# A minibinder for MoaE, one side chain at a time

Our target was MoaE from Actinomycetes, a protein of molybdenum cofactor biosynthesis, and its partner was an 80-residue minibinder.

The target sequence: MVPSTKGGSGIVDEPLEEQTADASAEAAKNDPIAAPGHRSATWAVQHRGLNDRSDASVARAGVSSEAISMEELARQVTGDTAGAIITFCGQVRDHDDARSVTSIDYEAHPDADAVVQQIAHDVAQGSGAFKVAVVHRVGHLEVGEIALGAAVSAAHRQAAFGTLERLIEEIKLNLPVWKRQEFSDGSHEWTGSA

The starting binder: GKKRLYLRLHADENTVSEEILKLLEEKGLGNPPTFPFDVKGMSDDEIEKLINKKIKEVVKEYKKYGVRIKSYGYQITQLN

In silico complex, binder last:
């Protein structure tokens, strides 16, 4: 198995008999998780007309065991000066490849909430948008339920579209969640969300 | 920036009873077991060796309780 840049999975195969081999000699390792930090980069503006992109605020970011309301996400990013609001709704589909899906369970690493928050803050910096909101659902989901919801507001649609696209891309690439898909034949599979 | 590896191992559900779940919890062992690692500056080969080493540890430990580890998943997170 060779790790990819973002994620992967594999089967653990226990040999029937393990000859020799010093298959031990290791210590359990439970490294502490560093607290989520803010970005330390300082942005210097030298020309007003060239650097007029502002930071968006993060209205909501995290994981939730409660059903996602797209109406609530949109409301959280609205404002009197927002000419555009763009939303993304990632739903559980009734199939994956050629297999019929009946349900999905999402489980997240304990850090996932902080990871979503950090991603949202990083995307918001220099975006030119007004507000961003993003929530990933965890727990048991039926077909059609929302697994990932996001909303972005901006003065005009170009900043809203660009910010939303980057937000979703960064979530898909970095979020430590795993899904267990139940199929109509009674089988299941664990996969990463990336 | 920060680079983390999140590793999750999945037990064969047929080998995990409610009684076994309580025992794993008492021992501070998860179901599923998950592990974060700081992997900043590590090559892909080093990360692969870390994953394989941890899988071997977990398989050995959970076998003591009759729990079979079937599969694993990992996610590498890179943040500013």
């Amino acid at each position: 198995m060779v790790p990819s840049t973002k994620g992967g999975s594999g089967i653990v195969d226990e040999p029937l008999e393990e000859q020799t081999a010093d298959a031990s000699a290791e210590a359990a390792k439970n490294d502490p998780i560093a607290a989520p930090g803010h970005r330390s980069a300082t942005w210097a503006v030298q020309h007003r007309g060239l650097n007029d992109r502002s930071d968006a605020s993060v209205a909501r970011a995290g994981v939730s065991s409660e059903a996602i309301s797209m109406e609530e996400l949109a409301r959280q990013v609205t404002g009197d000066t927002a000419g555009a609001i763009i939303t993304f709704c990632g739903q559980v589909r009734d199939h994956d490849d050629a297999r019929s899906v009946t349900s999905i369970d999402y489980e997240a690493h304990p850090d996932a909430d902080a990871v979503v928050q950090q991603i949202a803050h990083d995307v918001a910096q220099g975006s030119g948008a007004f507000k961003v909101a993003v929530v990933h659902r965890v727990g048991h989901l039926e077909v059609g339920e929302i697994a990932l919801g996001a909303a972005v507001s901006a003065a005009h649609r170009q900043a809203a579209f660009g910010t939303l696209e980057r937000l979703i891309e960064e979530i898909k690439l970095n979020l430590p969640v795993w899904k267990r898909q139940e199929f109509s034949d009674g089988s299941h599979e664990w996969t990463g969300s990336a | 920036g920060k680079k983390r590896l999140y590793l999750r191992l999945h037990a064969d559900e047929n080998t995990v009873s409610e009684e076994i779940l309580k025992l794993l919890e008492e021992k501070g062992l998860g179901n599923p077991p998950t592990f974060p690692f700081d992997v900043k500056g590590m090559s892909d080969d080093e990360i692969e060796k870390l994953i394989n080493k941890k899988i071997k540890e977990v398989v050995k430990e959970y076998k003591k309780y009759g729990v079979r580890i079937k599969s694993y998943g990992y996610q590498i997170t890179q943040l500013n």

The site included an extended stretch of the target from Lys6 to Val12, which paired with the binder's third strand. Beside it lay a surface formed by the target's Glu107, His109, Asp111, Asn174, Pro176, Trp178 and Trp190.

All the structures and changes in binding I will describe came from computation, not experiment. A script chose the swaps, always in the binder, and each candidate was compared with the best so far, the working design.

## The third strand and its surroundings

We began with Q78N, which was predicted to bind worse. The binder's Gln78 had made a backbone hydrogen bond to the target's Asn174, and with asparagine no reliable pose emerged. Asparagine has the same backbone atoms, so that contact did not explain the loss, though its lower preference for strands may have mattered.

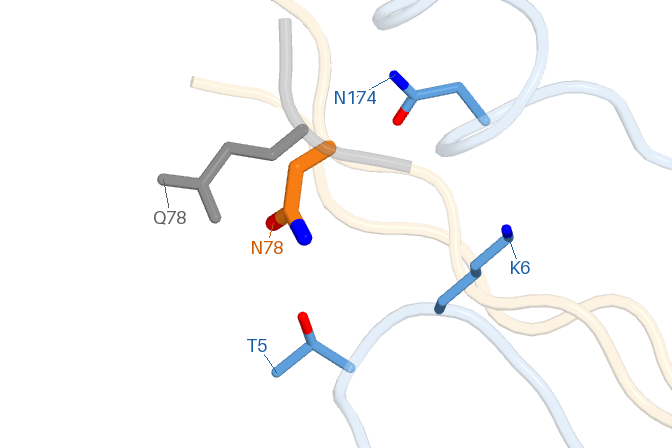
Q78N near the target's Thr5, Lys6 and Asn174, with the old side chain gray, the new one orange and target residues blue. Throughout, dashed lines are the polar contacts of just the one model drawn; the text goes by what most predictions agree on, which may be fewer bonds.

P36S with G73M left computed binding about the same. In the binder's second strand, Pro36 had rested on the target's His109, which serine only grazed. In the third strand, methionine reached the target's Ser9, Trp178, Trp190 and Thr191, where glycine had offered little. Meanwhile the binder's Arg4 and Tyr6 lost their polar links to the target's Asp111. Gains and losses may have cancelled, and we kept neither swap.

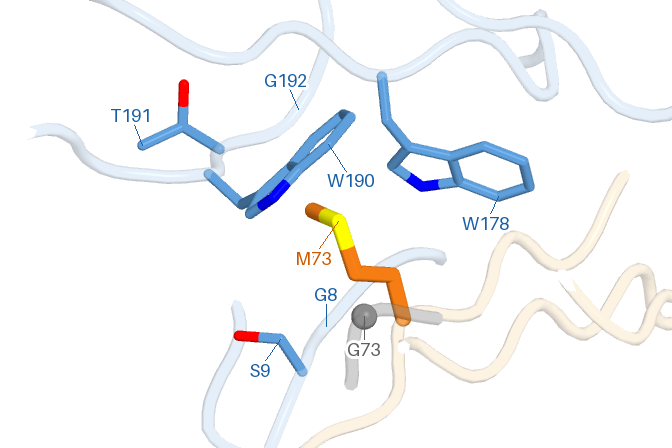
G73M beside the target's Ser9, Trp178, Trp190 and Thr191.

N52K was predicted to be tolerated, without benefit. This position in the binder's second helix went from brushing the target's Met1 to brushing its Glu26 as the pose shifted. It seemed too peripheral for the new charge to matter, and the starting design stayed.

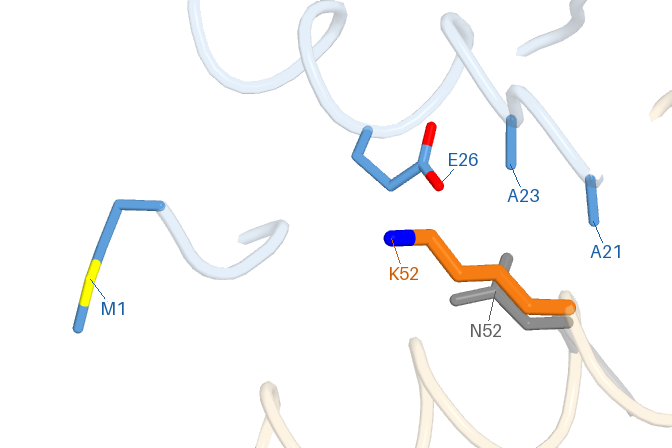
N52K with the target's Met1, Ala21, Ala23 and Glu26.

With I76V, computed binding went up. Valine, like isoleucine a branched residue suited to strands, kept both the backbone pairing and the packing with the target's Lys6. The pose shifted, and the binder's Phe35 gained a backbone hydrogen bond to the target's His109. But that bond had also appeared with P36S and G73M, so the contacts gave no clear explanation. This became the working design.

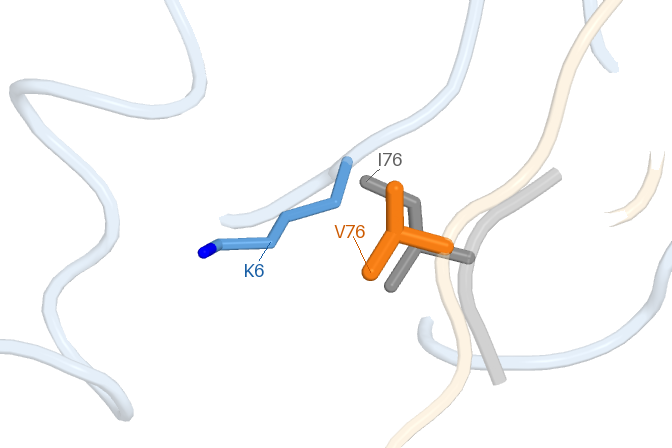
I76V beside the target's Lys6, with the old binder laid onto the new pose.

D44Y together with Q75L was predicted to be severely damaging, and no dependable pose remained. The binder's Asp44, in a loop, had formed a salt bridge with the target's Lys6. Its Gln75 had lain against the target's Asn174, Leu175 and Pro176 while hydrogen bonding to the backbone of Leu173. Leucine has no amide for such a bond and tyrosine lacks the charge, so either swap could have been responsible.

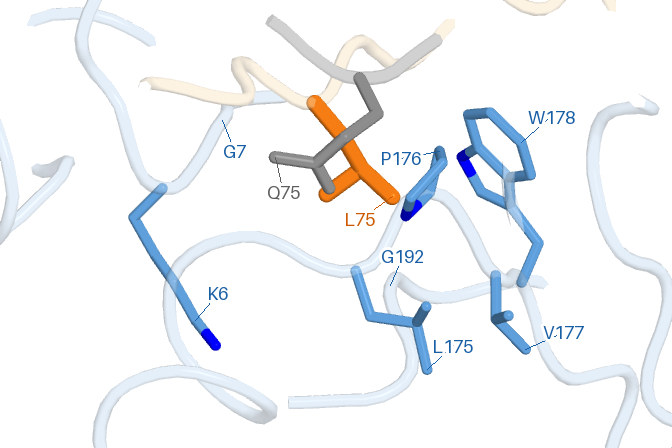
Q75L among the target's Lys6, Leu175, Pro176 and Trp178.

## The first strand and the rim of the site

Y6R was predicted to weaken binding greatly. The ring of the binder's Tyr6 had nestled among the target's His109, Asp111, Val115 and Pro176. You might expect arginine to suit the aspartate, yet the complex could no longer be placed with confidence. A long, flexible, charged chain was probably a poor substitute for a flat ring here.

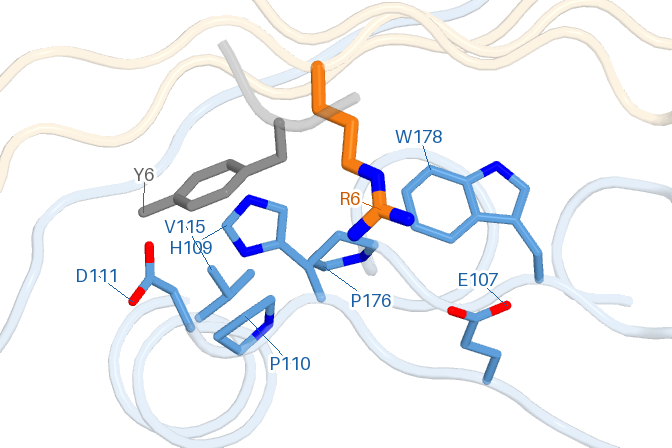
Y6R among the target's His109, Asp111, Val115 and Pro176.

Computed binding also fell sharply with I69V and V76E, leaving no trustworthy pose. The binder's Ile69, in the loop before the third strand, had touched the target's Val12, and its Val76 had paired with the target's Lys6. Glutamate near lysine sounds attractive, but it favors strands less than valine does. Shortening position 69 may also have cost packing, and the two effects could not be separated.

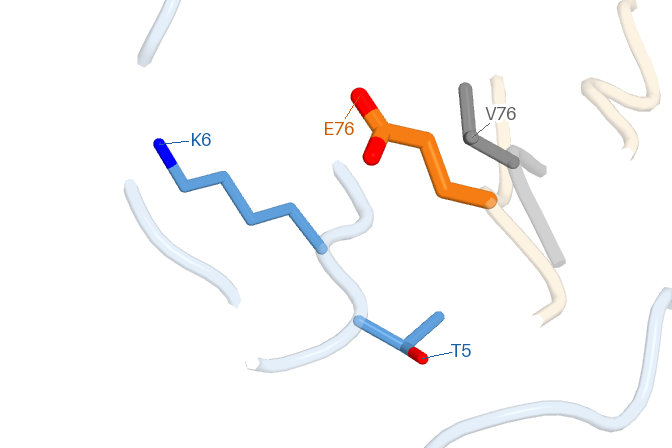
V76E beside the target's Thr5 and Lys6.

The candidate with T34D and E48P was predicted to bind better. The binder's Thr34 had leaned on the target's Pro110, whereas aspartate found no lasting partner. At position 48, in the second helix, a glutamate without steady contacts gave way to a proline against the target's Pro3 and Thr5. The pose shifted too, and the binder's His10 gained a hydrogen bond to the target's Glu107. Proline's nonpolar contact may have helped, but neither swap was tested alone. Both entered the working design.

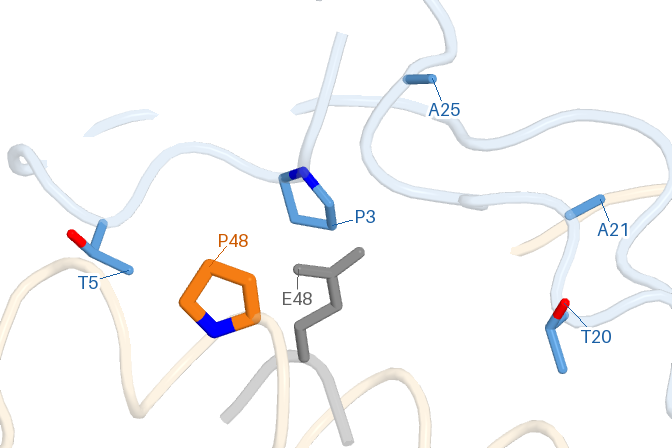
E48P near the target's Pro3 and Thr5.

Y6H combined with G73L was predicted to bind far worse. The binder's Tyr6 had still occupied its place by the target's His109 and Pro176, while its Gly73 only skimmed the target's Gly10, Ile11 and Trp178. One swap shrank a ring and the other added bulk, but without a credible pose we could not tell what had gone amiss.

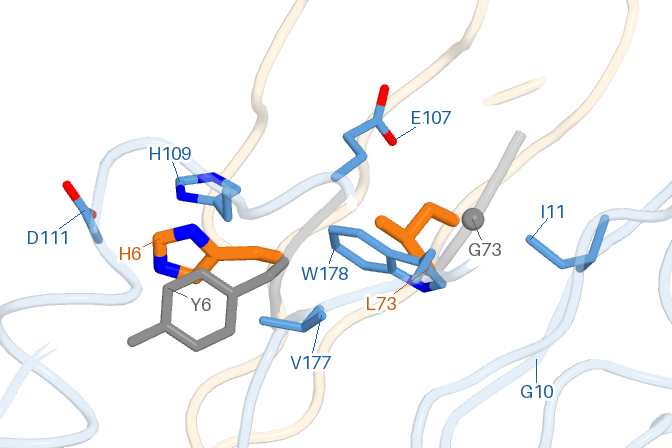
Y6H and G73L laid onto the earlier design's pose, near the target's Gly10, Ile11, His109, Asp111 and Trp178.

K56Q with K60P made little difference to computed binding. Both lysines, in the binder's second helix, had contacted the target's Glu17. Afterwards glutamine just brushed the target's Asp13, and proline had no regular partner. As the pose shifted, the helix found other contacts at the target's Pro15 and Leu16, which perhaps compensated. The working design was unchanged.

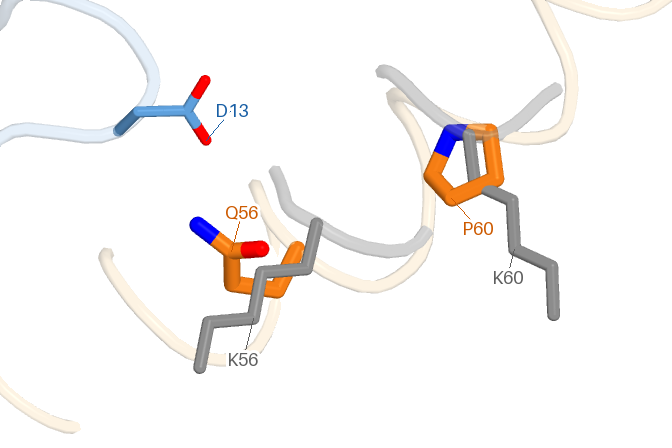
K56Q and K60P with the target's Asp13, the old binder laid onto the new pose.

Y6H paired with P36S was predicted to strengthen binding. Histidine kept tyrosine's packing on the target's His109, Asp111 and Pro176, gave up Val115, and added a hydrogen bond to Asp111. Serine, replacing a proline that by then had no steady contact, also hydrogen bonded to Asp111. The pose shifted, bringing the binder's Asp34 against the target's His109 and Pro110. Offering donors to a carboxylate made chemical sense, but each swap had appeared before in a pair that brought no gain, so the credit belonged to the combination. We carried both forward.

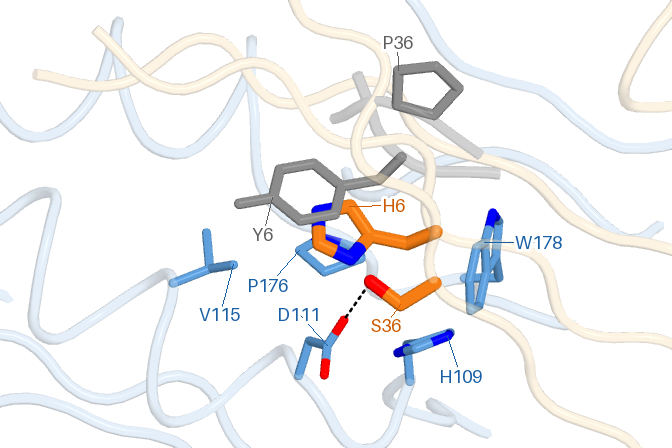
Y6H and P36S around the target's His109, Asp111 and Pro176.

## The tryptophan patch and the second helix

I69G with G73W was predicted to be highly damaging, and the model settled on no convincing pose. Glycine removed the binder side chain that had covered the target's Val12. Tryptophan put a large, rigid ring where the binder's Gly73 had lightly touched the target's Gly8, Ser9 and Trp178. Lost packing, crowding or both could have been the cause.

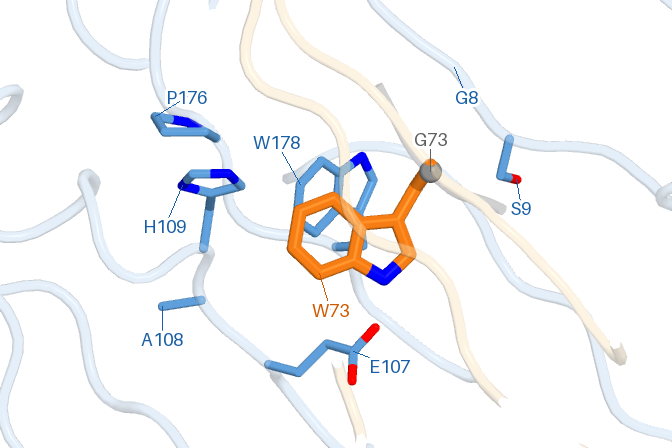
G73W laid onto the earlier design's pose, near the target's Gly8, Ser9 and Trp178.

For D44N and D45S, computed binding held roughly level. At the start of the binder's second helix, Asp44 no longer had a consistent partner, and Asp45 merely grazed the target's Glu18. Both replacements made only slight contact with the target's Ser24. These charges apparently contributed little in this pose, and we left the swaps behind.

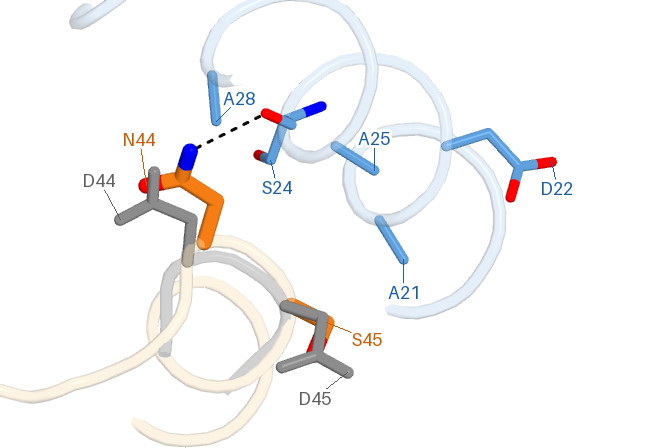
D44N and D45S near the target's Asp22, Ser24 and Ala25.

G73L on its own was predicted to be advantageous, and it joined the working design. Leucine packed against the target's Ser9, Trp178 and Trp190, and the binder's Gln75 also gained contact with Trp178. A medium-sized hydrophobic group plausibly filled the space that glycine had left beside those rings.

Remember, though, that His6 and Leu73 together had fared very badly earlier. The only sequence difference now was the binder's Ser36, which may have supported a pose with room for leucine. Methionine at 73 had reached the same tryptophans in another background with no net gain, so touching them was evidently not sufficient.

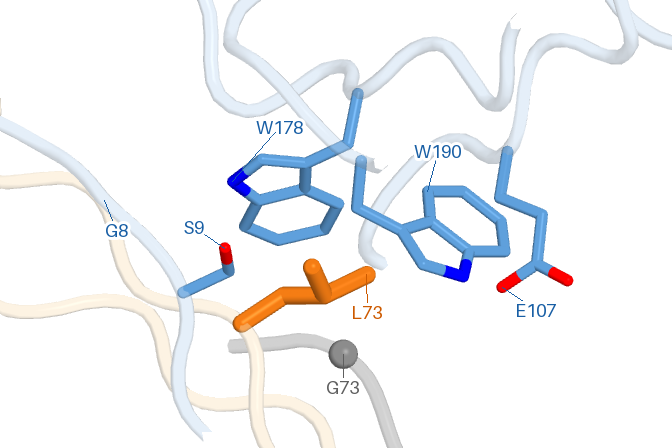
G73L beside the target's Ser9, Trp178 and Trp190.

N52R was predicted to bind about as well as the working design, and was not adopted. The binder's Asn52 had no stable contact, and arginine only skimmed the target's Thr20, Ala21 and Asp22, while the binder's Gln75 lost its contact with the target's Trp178. As with lysine, a positive charge here seemed to add nothing.

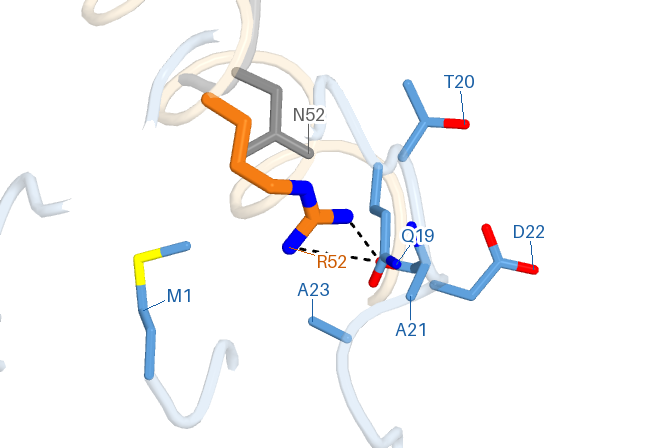
N52R near the target's Thr20, Ala21 and Asp22.

## Along the paired strand

Y74A sent computed binding steeply down. The binder's Tyr74 had covered the target's Pro3, Gly7 and Gly8, with backbone hydrogen bonds to Gly8 and Trp178. Alanine could in principle make those bonds, yet no reliable pose survived. That pointed to the ring, which could lie flat over the glycines and probably steadied the strand pairing.

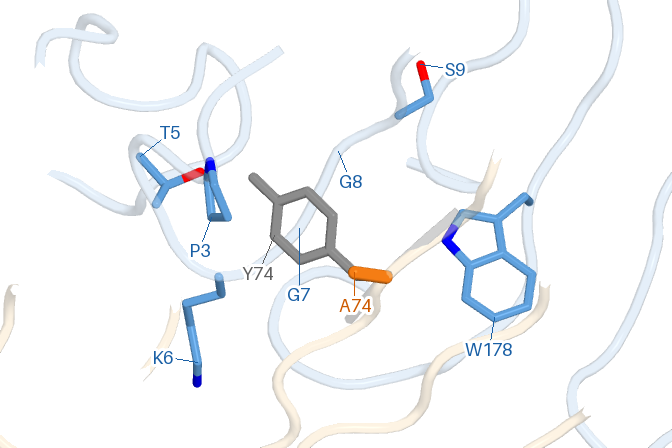
Y74A laid onto the earlier design's pose, with the target's Pro3, Gly7, Gly8 and Trp178.

The candidate carrying Y74E and L79F was predicted to bind much worse, and in a different pose. The binder's Leu79 had sat against the target's Gln118, Ile119 and Asn174, but now neither new residue held a steady contact. Losing the tyrosine ring might have been enough, as with alanine, so we learned little about phenylalanine itself.

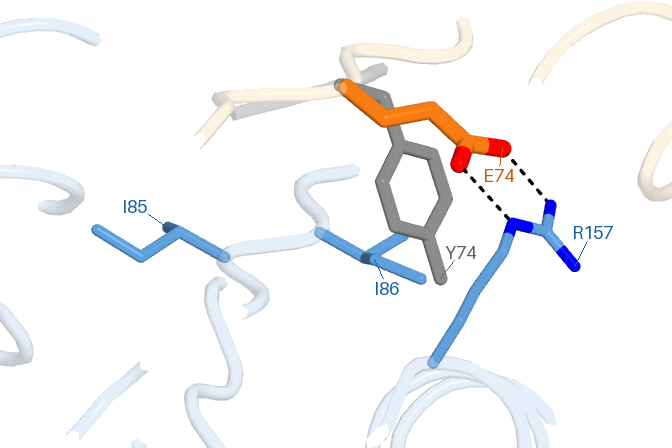
Y74E with the target's Ile85, Ile86 and Arg157, the old binder laid onto the new pose.

N52V with L79S was predicted to weaken binding markedly. The pose shifted, valine only brushed the target's Glu17, and serine lost leucine's contacts with the target's Gln118, Ile119 and Asn174. Since binder position 52 had accepted other swaps, the likelier cause was the small, polar residue at 79, although it was not tested alone.

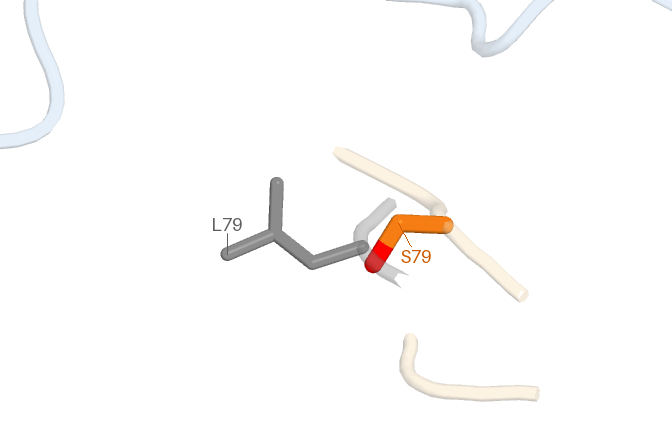
L79S with the old binder laid onto the new pose and no target residue close enough to draw.

## What this surface asks of a binder

The best design overall carried Y6H, T34D, P36S, E48P, G73L and I76V. It was predicted to bind far better than the start, with a confidently modelled interface.

Its sequence: GKKRLHLRLHADENTVSEEILKLLEEKGLGNPPDFSFDVKGMSDDEIPKLINKKIKEVVKEYKKYGVRIKSYLYQVTQLN

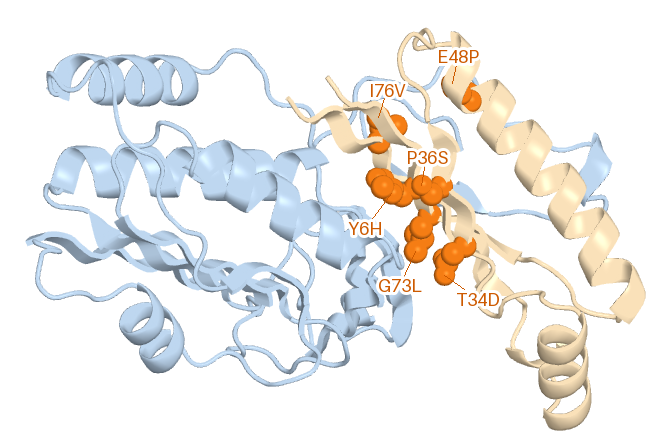
The final complex, with the target pale blue, the binder pale orange and side chains that differ from the start as orange spheres.

The predictions favored a binder strand paired with the target from Lys6 to Val12, through the backbones of binder positions 70, 72, 74 and 76. Along it they favored an aromatic ring at 74 over the target's glycines, valine at 76, and leucine at 73 against the target's tryptophans, provided Ser36 accompanied His6. Glutamine at 78 was preferred to asparagine. More tentatively, Gln75, Leu79 and a hydrophobic residue at 69 were worth keeping.

Around the target's Asp111, the favored arrangement was a compact ring and hydrogen bond donors, supplied by the binder's His6 and Ser36. The binder's Arg8 and His10 engaged the target's Glu107, though neither was varied. Asp34 and Pro48 helped as a pair, while binder positions 44, 45, 52, 56 and 60 offered no gain.

Above all, the predictions argued against arginine at binder position 6 and against removing the ring at 74. Paired swaps also cast doubt on tryptophan at 73, glutamate at 76 and serine at 79. And they warned against judging a side chain apart from its neighbors, since the same swap could accompany a large predicted loss in one background and a gain in another.